# Binding a YaeQ family protein along its strand edges

The site on this YaeQ family protein from Demequina posed a mixed chemical problem. Its strand edges offered backbone hydrogen bonds, nonpolar side chains lay between them, and charged residues lined the rim. A binder had to replace the water around the polar groups while also fitting the greasy surface next to them.

Target sequence: MSLRVARHPSETAAFLVTRVLAYCLEFREGLAFGAGIATTDEPAVIARDLTGAVTAWIEVGAPEADRLHHGSRLAEYTAVYTHRDPGKVLARWDGKRIHGREDIVLHAYDGAFVDDVAQRLERRNRLTVTVTERHLYVDFNGEALETQVTDHPLG

Starting minibinder, 90 residues: MKRKFTTFSKQVGPNLWYLAIYVEYEEDGKKRRDAVLSLIYDASNPGKPIKVEQHRVEIDDGEIVITPRKMTFKSLEEINKYAEELEKEQ

Predicted structure:
């Protein structure tokens, strides 16, 4: 079943690319785009079961600790995907209380990759995203690209 | 315009190969190429079925569409046959 959503007018191209790739990496039944940018009550990517209970809370970018704390209390699975420097993102959360912190992982893309794709978006874009063992192989408008995802536990 | 299908391979590790089938076509006066299939093949496990999980992503003005796709091949030979079938069907 396809995901079909309107683009959010306030979403940057880099955030959009990061969110799309996170969706592909985390793909599972009930996964959708959330209202993340528009409200504090939903993350950028969310999964729900058939009862409507949140099963995954997936943030994109460099969210405030309060968002992770909130999401982790609702969902058994909470994660963050970023195209920014993982060391700097982790530093935002130093000394902050985050529920289930030891079970949360920050996943970082190569920022240069995401920025390059974001800057080259045209009016119509086609990507084929293949996920193998946490590696991303992306064909962007006919150009074969590879990027790695690095994992950084919050600890 | 008639679609052209081509195969592509590139070694990306000691036993790892990026494999793709591209379709070439013309859209709005421009020549374009999309991957019909792309995967990483692990040559150290030649007897294992090759499972492909991919997403076709369309990012257009105002809309995003993401369509999941799963395929399984018994072998590289089956992938090559698939590429040949795509070429014949146009």
């Amino acid at each position: 079943m396809s995901l079909r959503v309107a683009r959010h007018p306030s979403e940057t191209a880099a955030f959009l690319v990061t969110r799309v790739l996170a969706y592909c990496l985390e793909f599972r039944e009930g996964l959708a785009f959330g209202a993340g940018i528009a409200t504090t009550d939903e993350p950028a990517v969310i999964a729900r079961d058939l009862t409507g209970a949140v099963t995954a809370w997936i943030e994109v970018g460099a969210p405030e600790a309060d968002r992770l704390h909130h999401g982790s209390r609702l969902a058994e699975y909470t994660a963050v995907y970023t195209h920014r420097d993982p060391g700097k993102v982790l530093a935002r959360w130093d000394g902050k209380r985050i529920h289930g912190r030891e079970d949360i992982v920050l996943h970082a893309y190569d920022g240069a990759f995401v920025d390059d794709v974001a800057q080259r978006l045209e009016r119509r874009n086609r990507l084929t995203v293949t996920v193998t063992e946490r590696h991303l192989y992306v064909d962007f408008n006919g150009e074969a690209l590879e990027t790695q995802v690095t994992d950084h536990p919050l600890g | 315009m008639k679609r052209k299908f081509t195969t592509f391979s590139k070694q990306v590790g000691p036993n790892l190969w990026y494999l793709a089938i591209y379709v070439e076509y013309e859209e709005d006066g421009k020549k374009r190429r999309d991957a019909v299939l792309s995967l990483i093949y692990d040559a150290s496990n030649p007897g294992k079925p090759i499972k492909v999980e991919q997403h076709r992503v369309e990012i257009d003005d105002g809309e995003i569409v993401i369509t999941p796709r799963k395929m399984t091949f018994k072998s590289l030979e089956e992938i090559n046959k698939y590429a040949e079938e795509l070429e014949k069907e146009q």

All structures and binding outcomes described here were computed, and none came from an assay.

In the starting model, the binder's fourth strand paired with the target's backbone from Asn125 to Val129, and its fifth strand paired with the target's N-terminal strand. Each round made substitutions in the best design so far, called the template, and only an improvement replaced it. Substitutions always refer to the binder.

## The paired strands and the face around target Asp139

Round 1 tested His55Thr/Val57Gln/Asp60Glu. Predicted affinity for the target worsened sharply, and the starting design remained the template. Binder Gln57 kept valine's place against target Val20 and Leu127, probably a costly setting for an amide that needs hydrogen-bond partners. Binder Thr55 lost histidine's contact with target Phe27, and Glu60 formed salt bridges with target Arg123 and Arg124 instead of Arg126. Any of the three could have contributed.

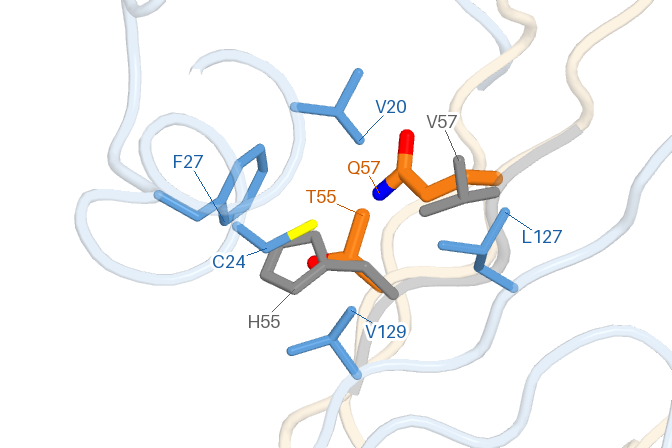
Val57Gln and His55Thr beside target Val20, Cys24, Phe27 and Leu127, with old side chains in gray, new ones in orange and target residues in blue. Throughout, dashed lines are the polar contacts of just the one model drawn; the text goes by what most predictions agree on, which may be fewer bonds.

In round 2, grafting Tyr22Arg/Val65Lys onto the template improved its predicted grip, and both substitutions were carried forward. Binder Tyr22 had hydrogen-bonded to target Asp139, whereas arginine formed a salt bridge with it and also bonded to the backbone of target Gly142. Binder Lys65 lay against target Arg4, as valine had, and reached Ser2 as well. Pairing a cation with the carboxylate was a plausible source of the gain, although it was not tested alone.

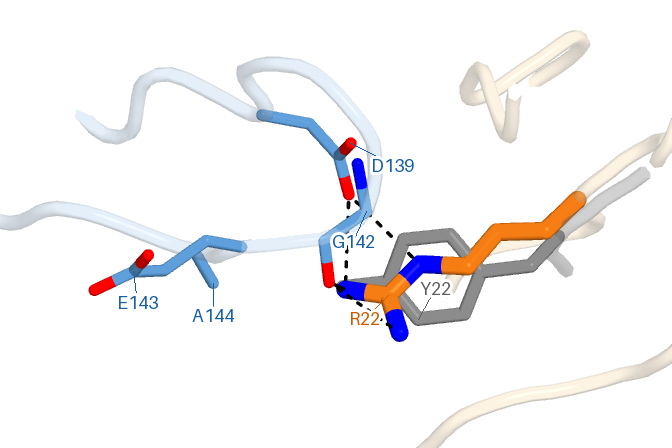
Tyr22Arg with target Asp139, Gly142, Glu143 and Ala144.

Introducing Ala35His/Gly62Gln in round 3 decreased predicted affinity, and the pair was dropped. Binder His35 hydrogen-bonded to target Thr128 and Asp139, but alanine's backbone bond to Thr128 disappeared, as did the bond from binder Arg22 to target Gly142. The larger ring may have crowded this area. Binder Gln62 preserved the backbone pairing with target Arg7, though the loop may have missed glycine's flexibility.

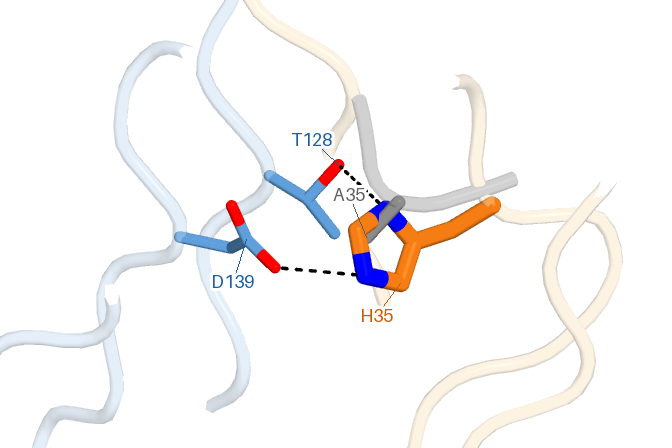
Ala35His with target Thr128 and Asp139.

Round 4 brought Arg22Gln/Glu27Gln. Modelled affinity worsened greatly, so the template stood. Binder Gln22 offered target Asp139 only a neutral hydrogen bond, and binder Gln27 gave up the salt bridge to target Arg126, merely grazing Arg124. An amide can imitate the hydrogen bonding of a charged group, so the loss suggested that charge itself mattered at one or both positions.

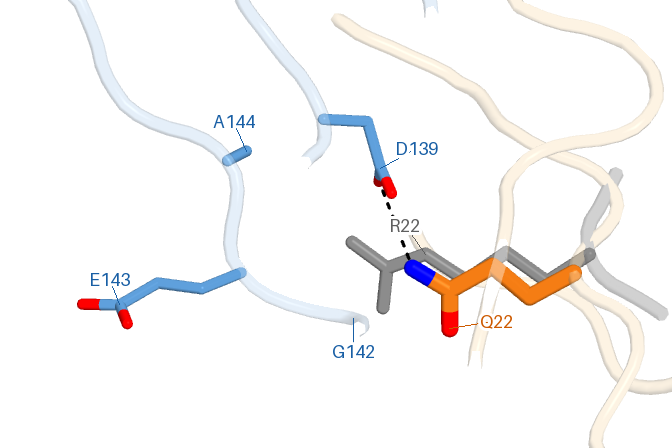
Arg22Gln near target Asp139 and Gly142.

## The arginine-rich rim

Grafting Glu27Arg/Arg32Tyr onto the template in round 5 loosened its predicted grip, and neither was kept. Binder Arg27 placed a positive charge near target Arg124 and Arg126, presumably turning attraction into repulsion. Binder Tyr32 lost arginine's salt bridge to target Glu122 and only brushed Asn141.

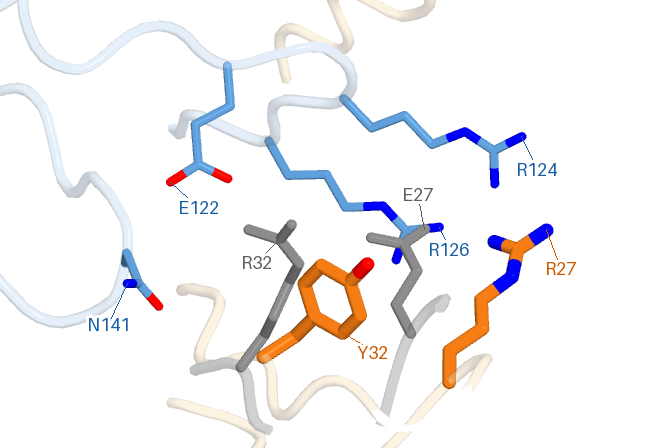
Glu27Arg and Arg32Tyr among target Glu122, Arg124, Arg126 and Asn141.

In round 6, introducing Arg32Gln/Arg56Tyr/Asp60Gly decreased computed affinity, and the template was retained. Binder Tyr56 rested against target Arg126, removing a close approach of like charges. However, binder Gln32 lost the salt bridge to target Glu122, and Gly60 exchanged aspartate's bridges to target Arg124 and Arg126 for a backbone hydrogen bond to Arg7. The lost attractions may have outweighed the relief.

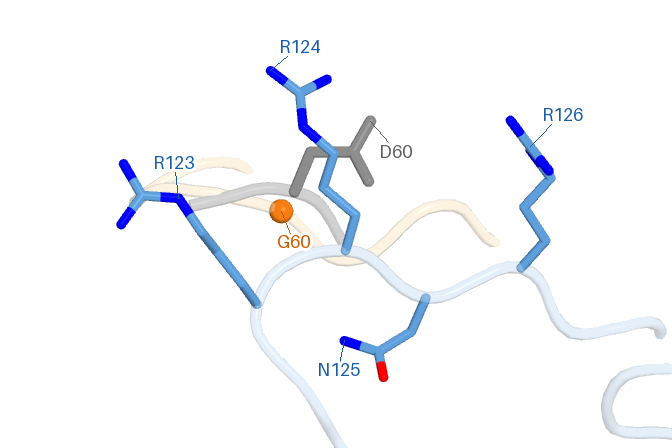
Asp60Gly beside target Arg123, Arg124, Asn125 and Arg126.

## The patch around target Tyr137

Round 7 tested Ile40Leu/Glu53Trp. Predicted affinity fell steeply, and the pair was discarded. Binder Ile40 had touched target Thr132 and Tyr137, but leucine, equal in size and differently branched, kept only Thr132. Binder Trp53 reached target Phe27, whereas glutamate had hardly met the target. The lost Tyr137 contact or the bulky indole may have been costly, but the contacts did not clearly explain so large a drop.

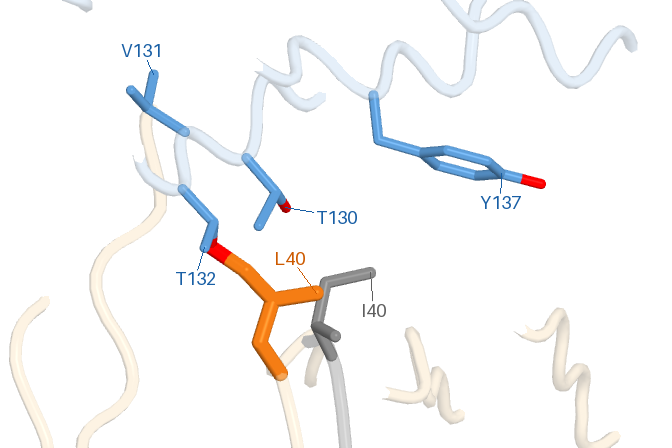
Ile40Leu with target Thr130, Val131, Thr132 and Tyr137.

Grafting on Tyr18Val/Asp28Gln in round 8 loosened the modelled grip, so the template stayed. Binder Tyr18 had spanned target Tyr137 and Ala144, while the shorter valine reached only Tyr137. Binder Ile40 also lost its contact with that ring, and binder Gln28 could not maintain the salt bridge to target Arg124. Thinner coverage of the patch was one possible cause.

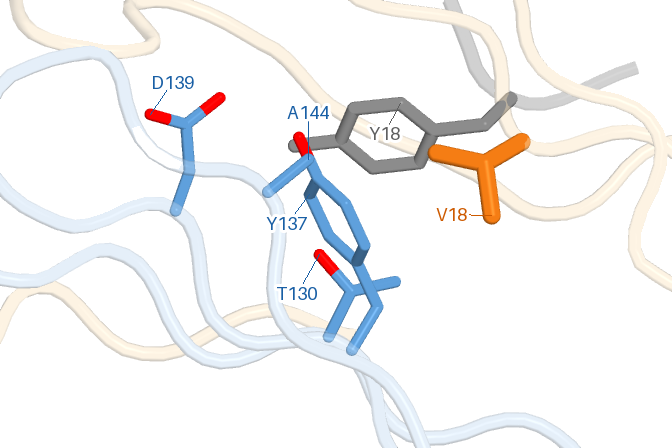
Tyr18Val with target Tyr137, Asp139 and Ala144.

Introducing Tyr18Met/His55Gln/Ile64Val in round 9 left predicted affinity about the same, which did not displace the template. Binder Met18 kept the contact with target Ala144 and traded Tyr137 for Asp139. Binder Gln55, like histidine, touched target Cys24 and Phe27. Binder Val64 lost side-chain contact with target Val5 and Val20 but retained Leu16 and its backbone pairing. Each replacement apparently preserved enough of the original role.

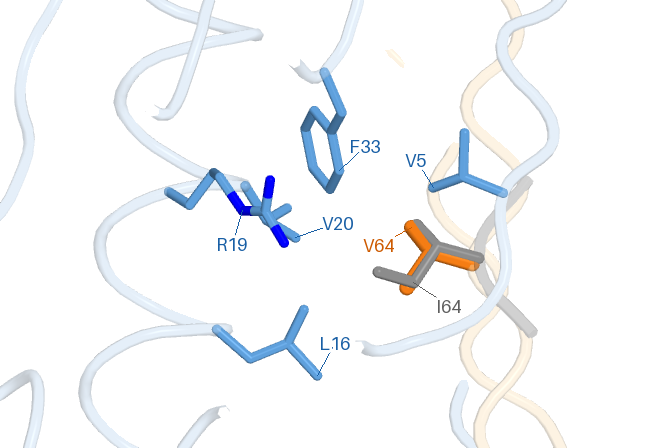
Ile64Val among target Val5, Leu16, Val20 and Phe33.

## Along the binder's fourth strand

Round 10 brought Asp28Tyr/Ile59Thr. Computed affinity was roughly maintained, and the template was unchanged. Binder Tyr28 leaned on target Arg124 in place of the salt bridge. Binder Thr59 lost isoleucine's contact with target Leu16 but added hydrogen bonding to Asn125. These exchanges may have balanced out, and they suggested that binder position 28 did not require an acid.

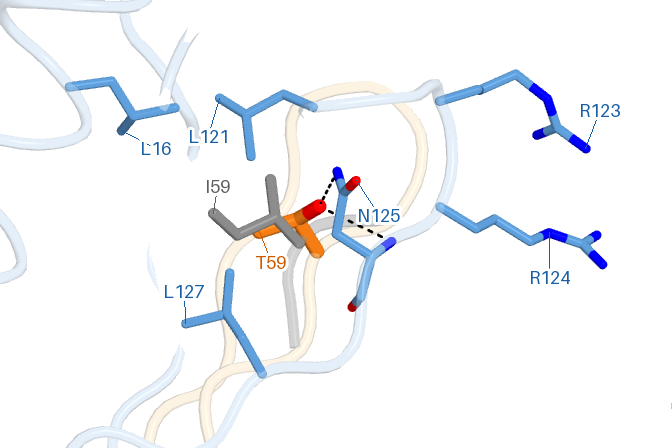
Ile59Thr near target Leu16, Asn125 and Leu127.

In round 11, grafting Glu27Tyr/His55Tyr onto the template weakened its predicted hold, and both were set aside. Binder Tyr55 kept histidine's contacts, hydrogen-bonded to the backbone of target Cys24 and reached Val131. Binder Tyr27, however, made no lasting contact. Target Arg126 lost its salt bridges with binder Glu27 and Asp60 while gaining one with Asp34, so disruption at the rim may have outweighed the added contacts.

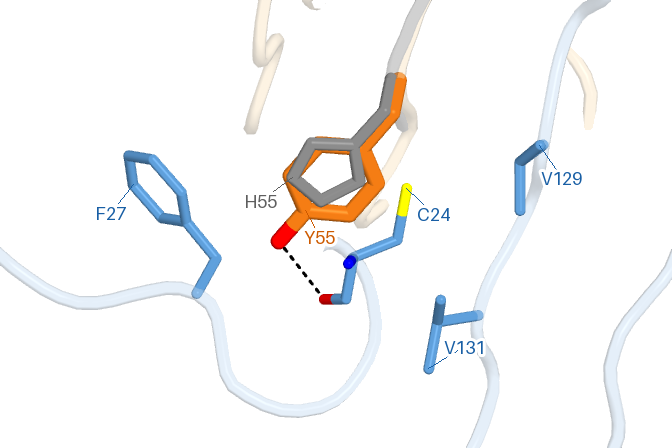
His55Tyr with target Cys24, Phe27, Val129 and Val131.

Introducing Tyr18Met/Arg32Gln/His55Asp in round 12 left expected affinity essentially unchanged, and the template stood. Binder Met18 behaved as before, and Gln32 replaced the salt bridge to target Glu122 with a hydrogen bond to Arg124. Binder Asp55 lost target Phe27 but stayed paired with Val129. That tolerance suggested that losing the same ring contact had not been the main trouble in round 1.

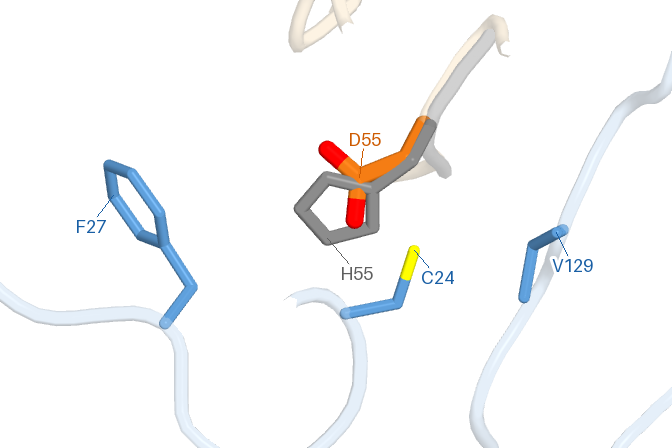
His55Asp beside target Cys24, Phe27 and Val129.

## The flanks and the nonpolar center

Round 13 tested Arg22Lys/Pro68Tyr. Predicted affinity improved, and this design became the template. Binder Lys22 reproduced arginine's interactions with target Asp139 and Gly142. Binder Tyr68 kept proline's contact with target Phe27 and added a backbone hydrogen bond with Met1. Proline lacks an amide hydrogen and restricts the backbone, so replacing it plausibly let the strand pairing extend, though the lysine may also have contributed.

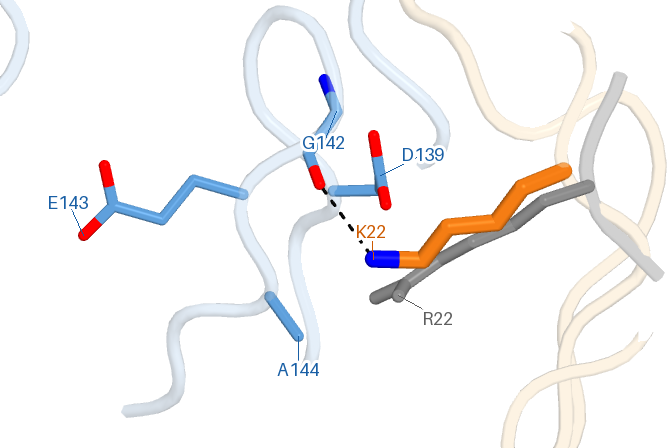
Arg22Lys with target Asp139, Gly142 and Ala144.

Grafting Lys22Arg/Tyr68Ile onto this template in round 14 greatly loosened its predicted grip, and neither was adopted. Binder Arg22 retained the bonds to target Asp139 and Gly142, and binder Ile68 still paired with target Met1 and touched Phe27. The contacts therefore did not explain the loss. Since arginine had served well earlier, a poorer fit of isoleucine than tyrosine was a tentative reading.

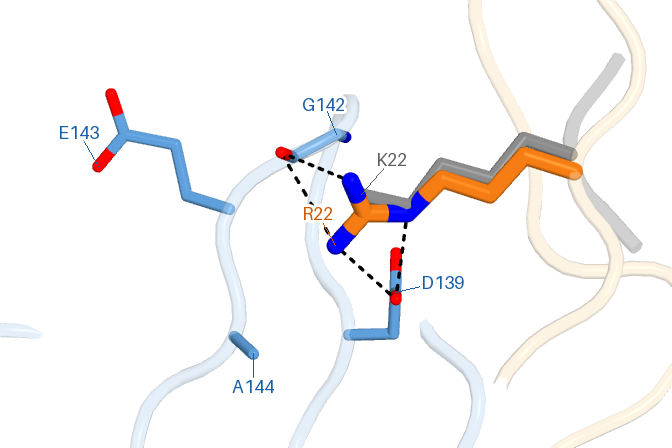
Lys22Arg near target Asp139, Gly142 and Glu143.

In round 15, introducing Asp34Val/Val57Asn sharply decreased modelled affinity, and the pair was rejected. Binder Val34 stayed against target Arg126 and removed a negative charge near Asp139, while binder Arg33 lost its backbone pairing with target Gly142. Binder Asn57 gained a hydrogen bond to the backbone of target Leu127, but it put an amide where valine had met Val20 and Leu127. As in round 1, stripping water from a polar group there probably carried a penalty.

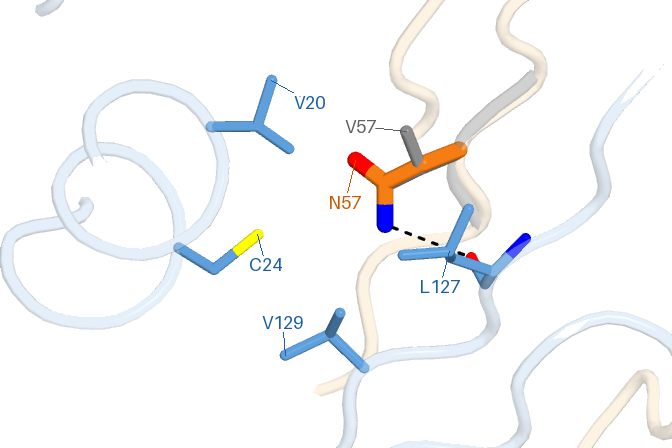
Val57Asn among target Val20, Cys24, Leu127 and Val129.

Round 16 brought Ser38Lys/Arg56Trp/Ile64Asp. Predicted affinity worsened severely, and the template was kept. The complex could not be modelled reliably, so the new contacts were unknown. In the template, binder Ser38 and Arg56 had hydrogen-bonded to target Thr130 and Thr128, respectively, and binder Ile64 had nestled among target Val5, Leu16 and Val20. A carboxylate in that nonpolar cluster was a likely liability, as was the added bulk at the other positions.

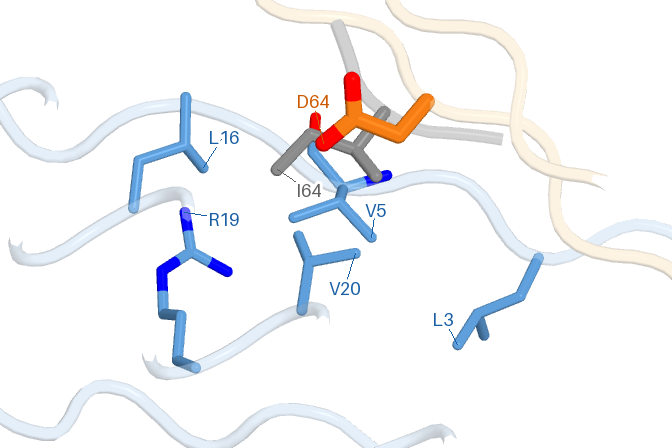
Ile64Asp with target Leu3, Val5, Leu16 and Val20.

Grafting Lys10Arg/Lys22Arg/Arg69Glu onto the template in round 17 improved its predicted grip, and all three were carried forward. Binder Lys10 had made no lasting contact, but Arg10 formed a salt bridge with target Glu146 and a hydrogen bond to the backbone of Ala144. Binder Arg22 kept lysine's interactions, and position 69 had no stable partner before or after. The new reach of Arg10 was the most visible explanation, although it was not isolated.

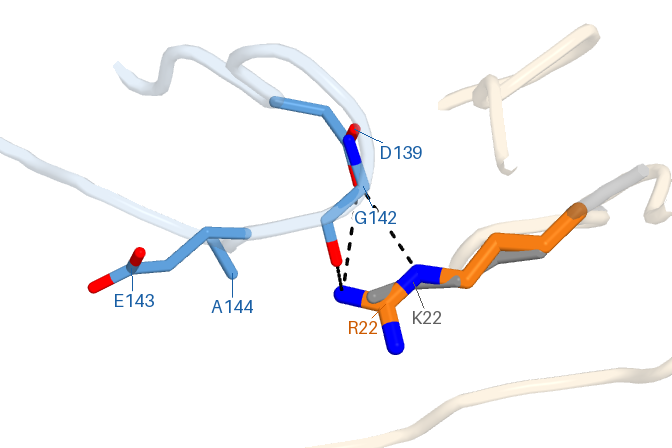
Lys22Arg beside target Asp139, Gly142, Glu143 and Ala144.

Introducing Glu27Tyr/Arg56His/Tyr68Trp in round 18 decreased predicted affinity, so the template stayed. Binder Trp68 preserved tyrosine's contacts, and His56 hydrogen-bonded to target Thr128, which arginine had only skimmed. Binder Tyr27 lay against target Arg124 without glutamate's salt bridge, and binder Asp60 lost its bridge to target Arg126. Weaker charge pairing at the rim again seemed a reasonable cause.

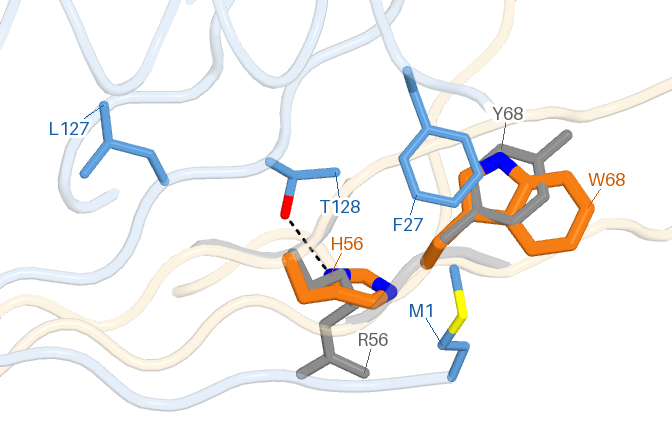
Tyr68Trp and Arg56His with target Met1, Phe27, Leu127 and Thr128.

## The interface as a whole

The best design came from round 17 and differed from the start by Lys10Arg/Tyr22Arg/Val65Lys/Pro68Tyr/Arg69Glu. It was predicted to bind far better than the starting design, with a confidently modelled interface.

Final sequence: MKRKFTTFSRQVGPNLWYLAIRVEYEEDGKKRRDAVLSLIYDASNPGKPIKVEQHRVEIDDGEIKITYEKMTFKSLEEINKYAEELEKEQ

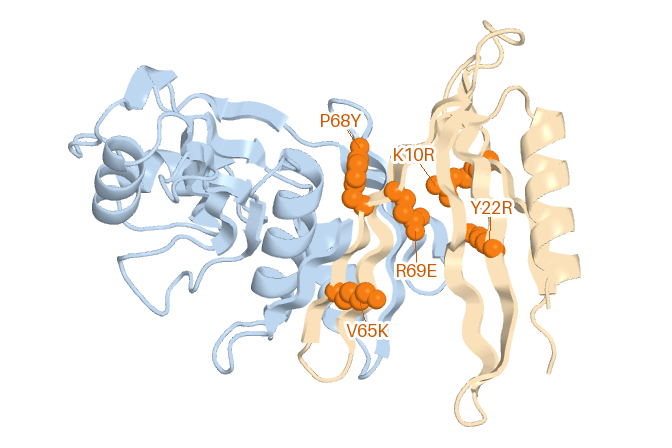
The whole final complex, with the target in pale blue, the binder in pale orange and the side chains that differ from the start as orange spheres.

The predictions favored a binder that paired with both strand edges, using positions 55, 57 and 59 against target Val129, Leu127 and Asn125, and positions 64, 66 and 68 against target Val5, Leu3 and Met1. Between those edges they favored nonpolar side chains at binder positions 57 and 64, alongside the unvaried Ile66, and tyrosine at 68. Binder Ile40 and a large residue at 18, tyrosine or methionine, suited the patch around target Tyr137 and Ala144.

Around this center, the predictions favored complementary charge: arginine at binder position 10 for target Glu146, arginine or lysine at 22 for target Asp139, and Glu27 and Asp60 facing the target's arginines. Binder positions 28, 55 and 59 appeared more forgiving.

Because substitutions always came in groups, the cautions were also inferences. The predictions argued against polar or charged groups at binder positions 57 and 64, loss of the charge at 22 or 27, extra bulk at 35, leucine at 40 and isoleucine at 68.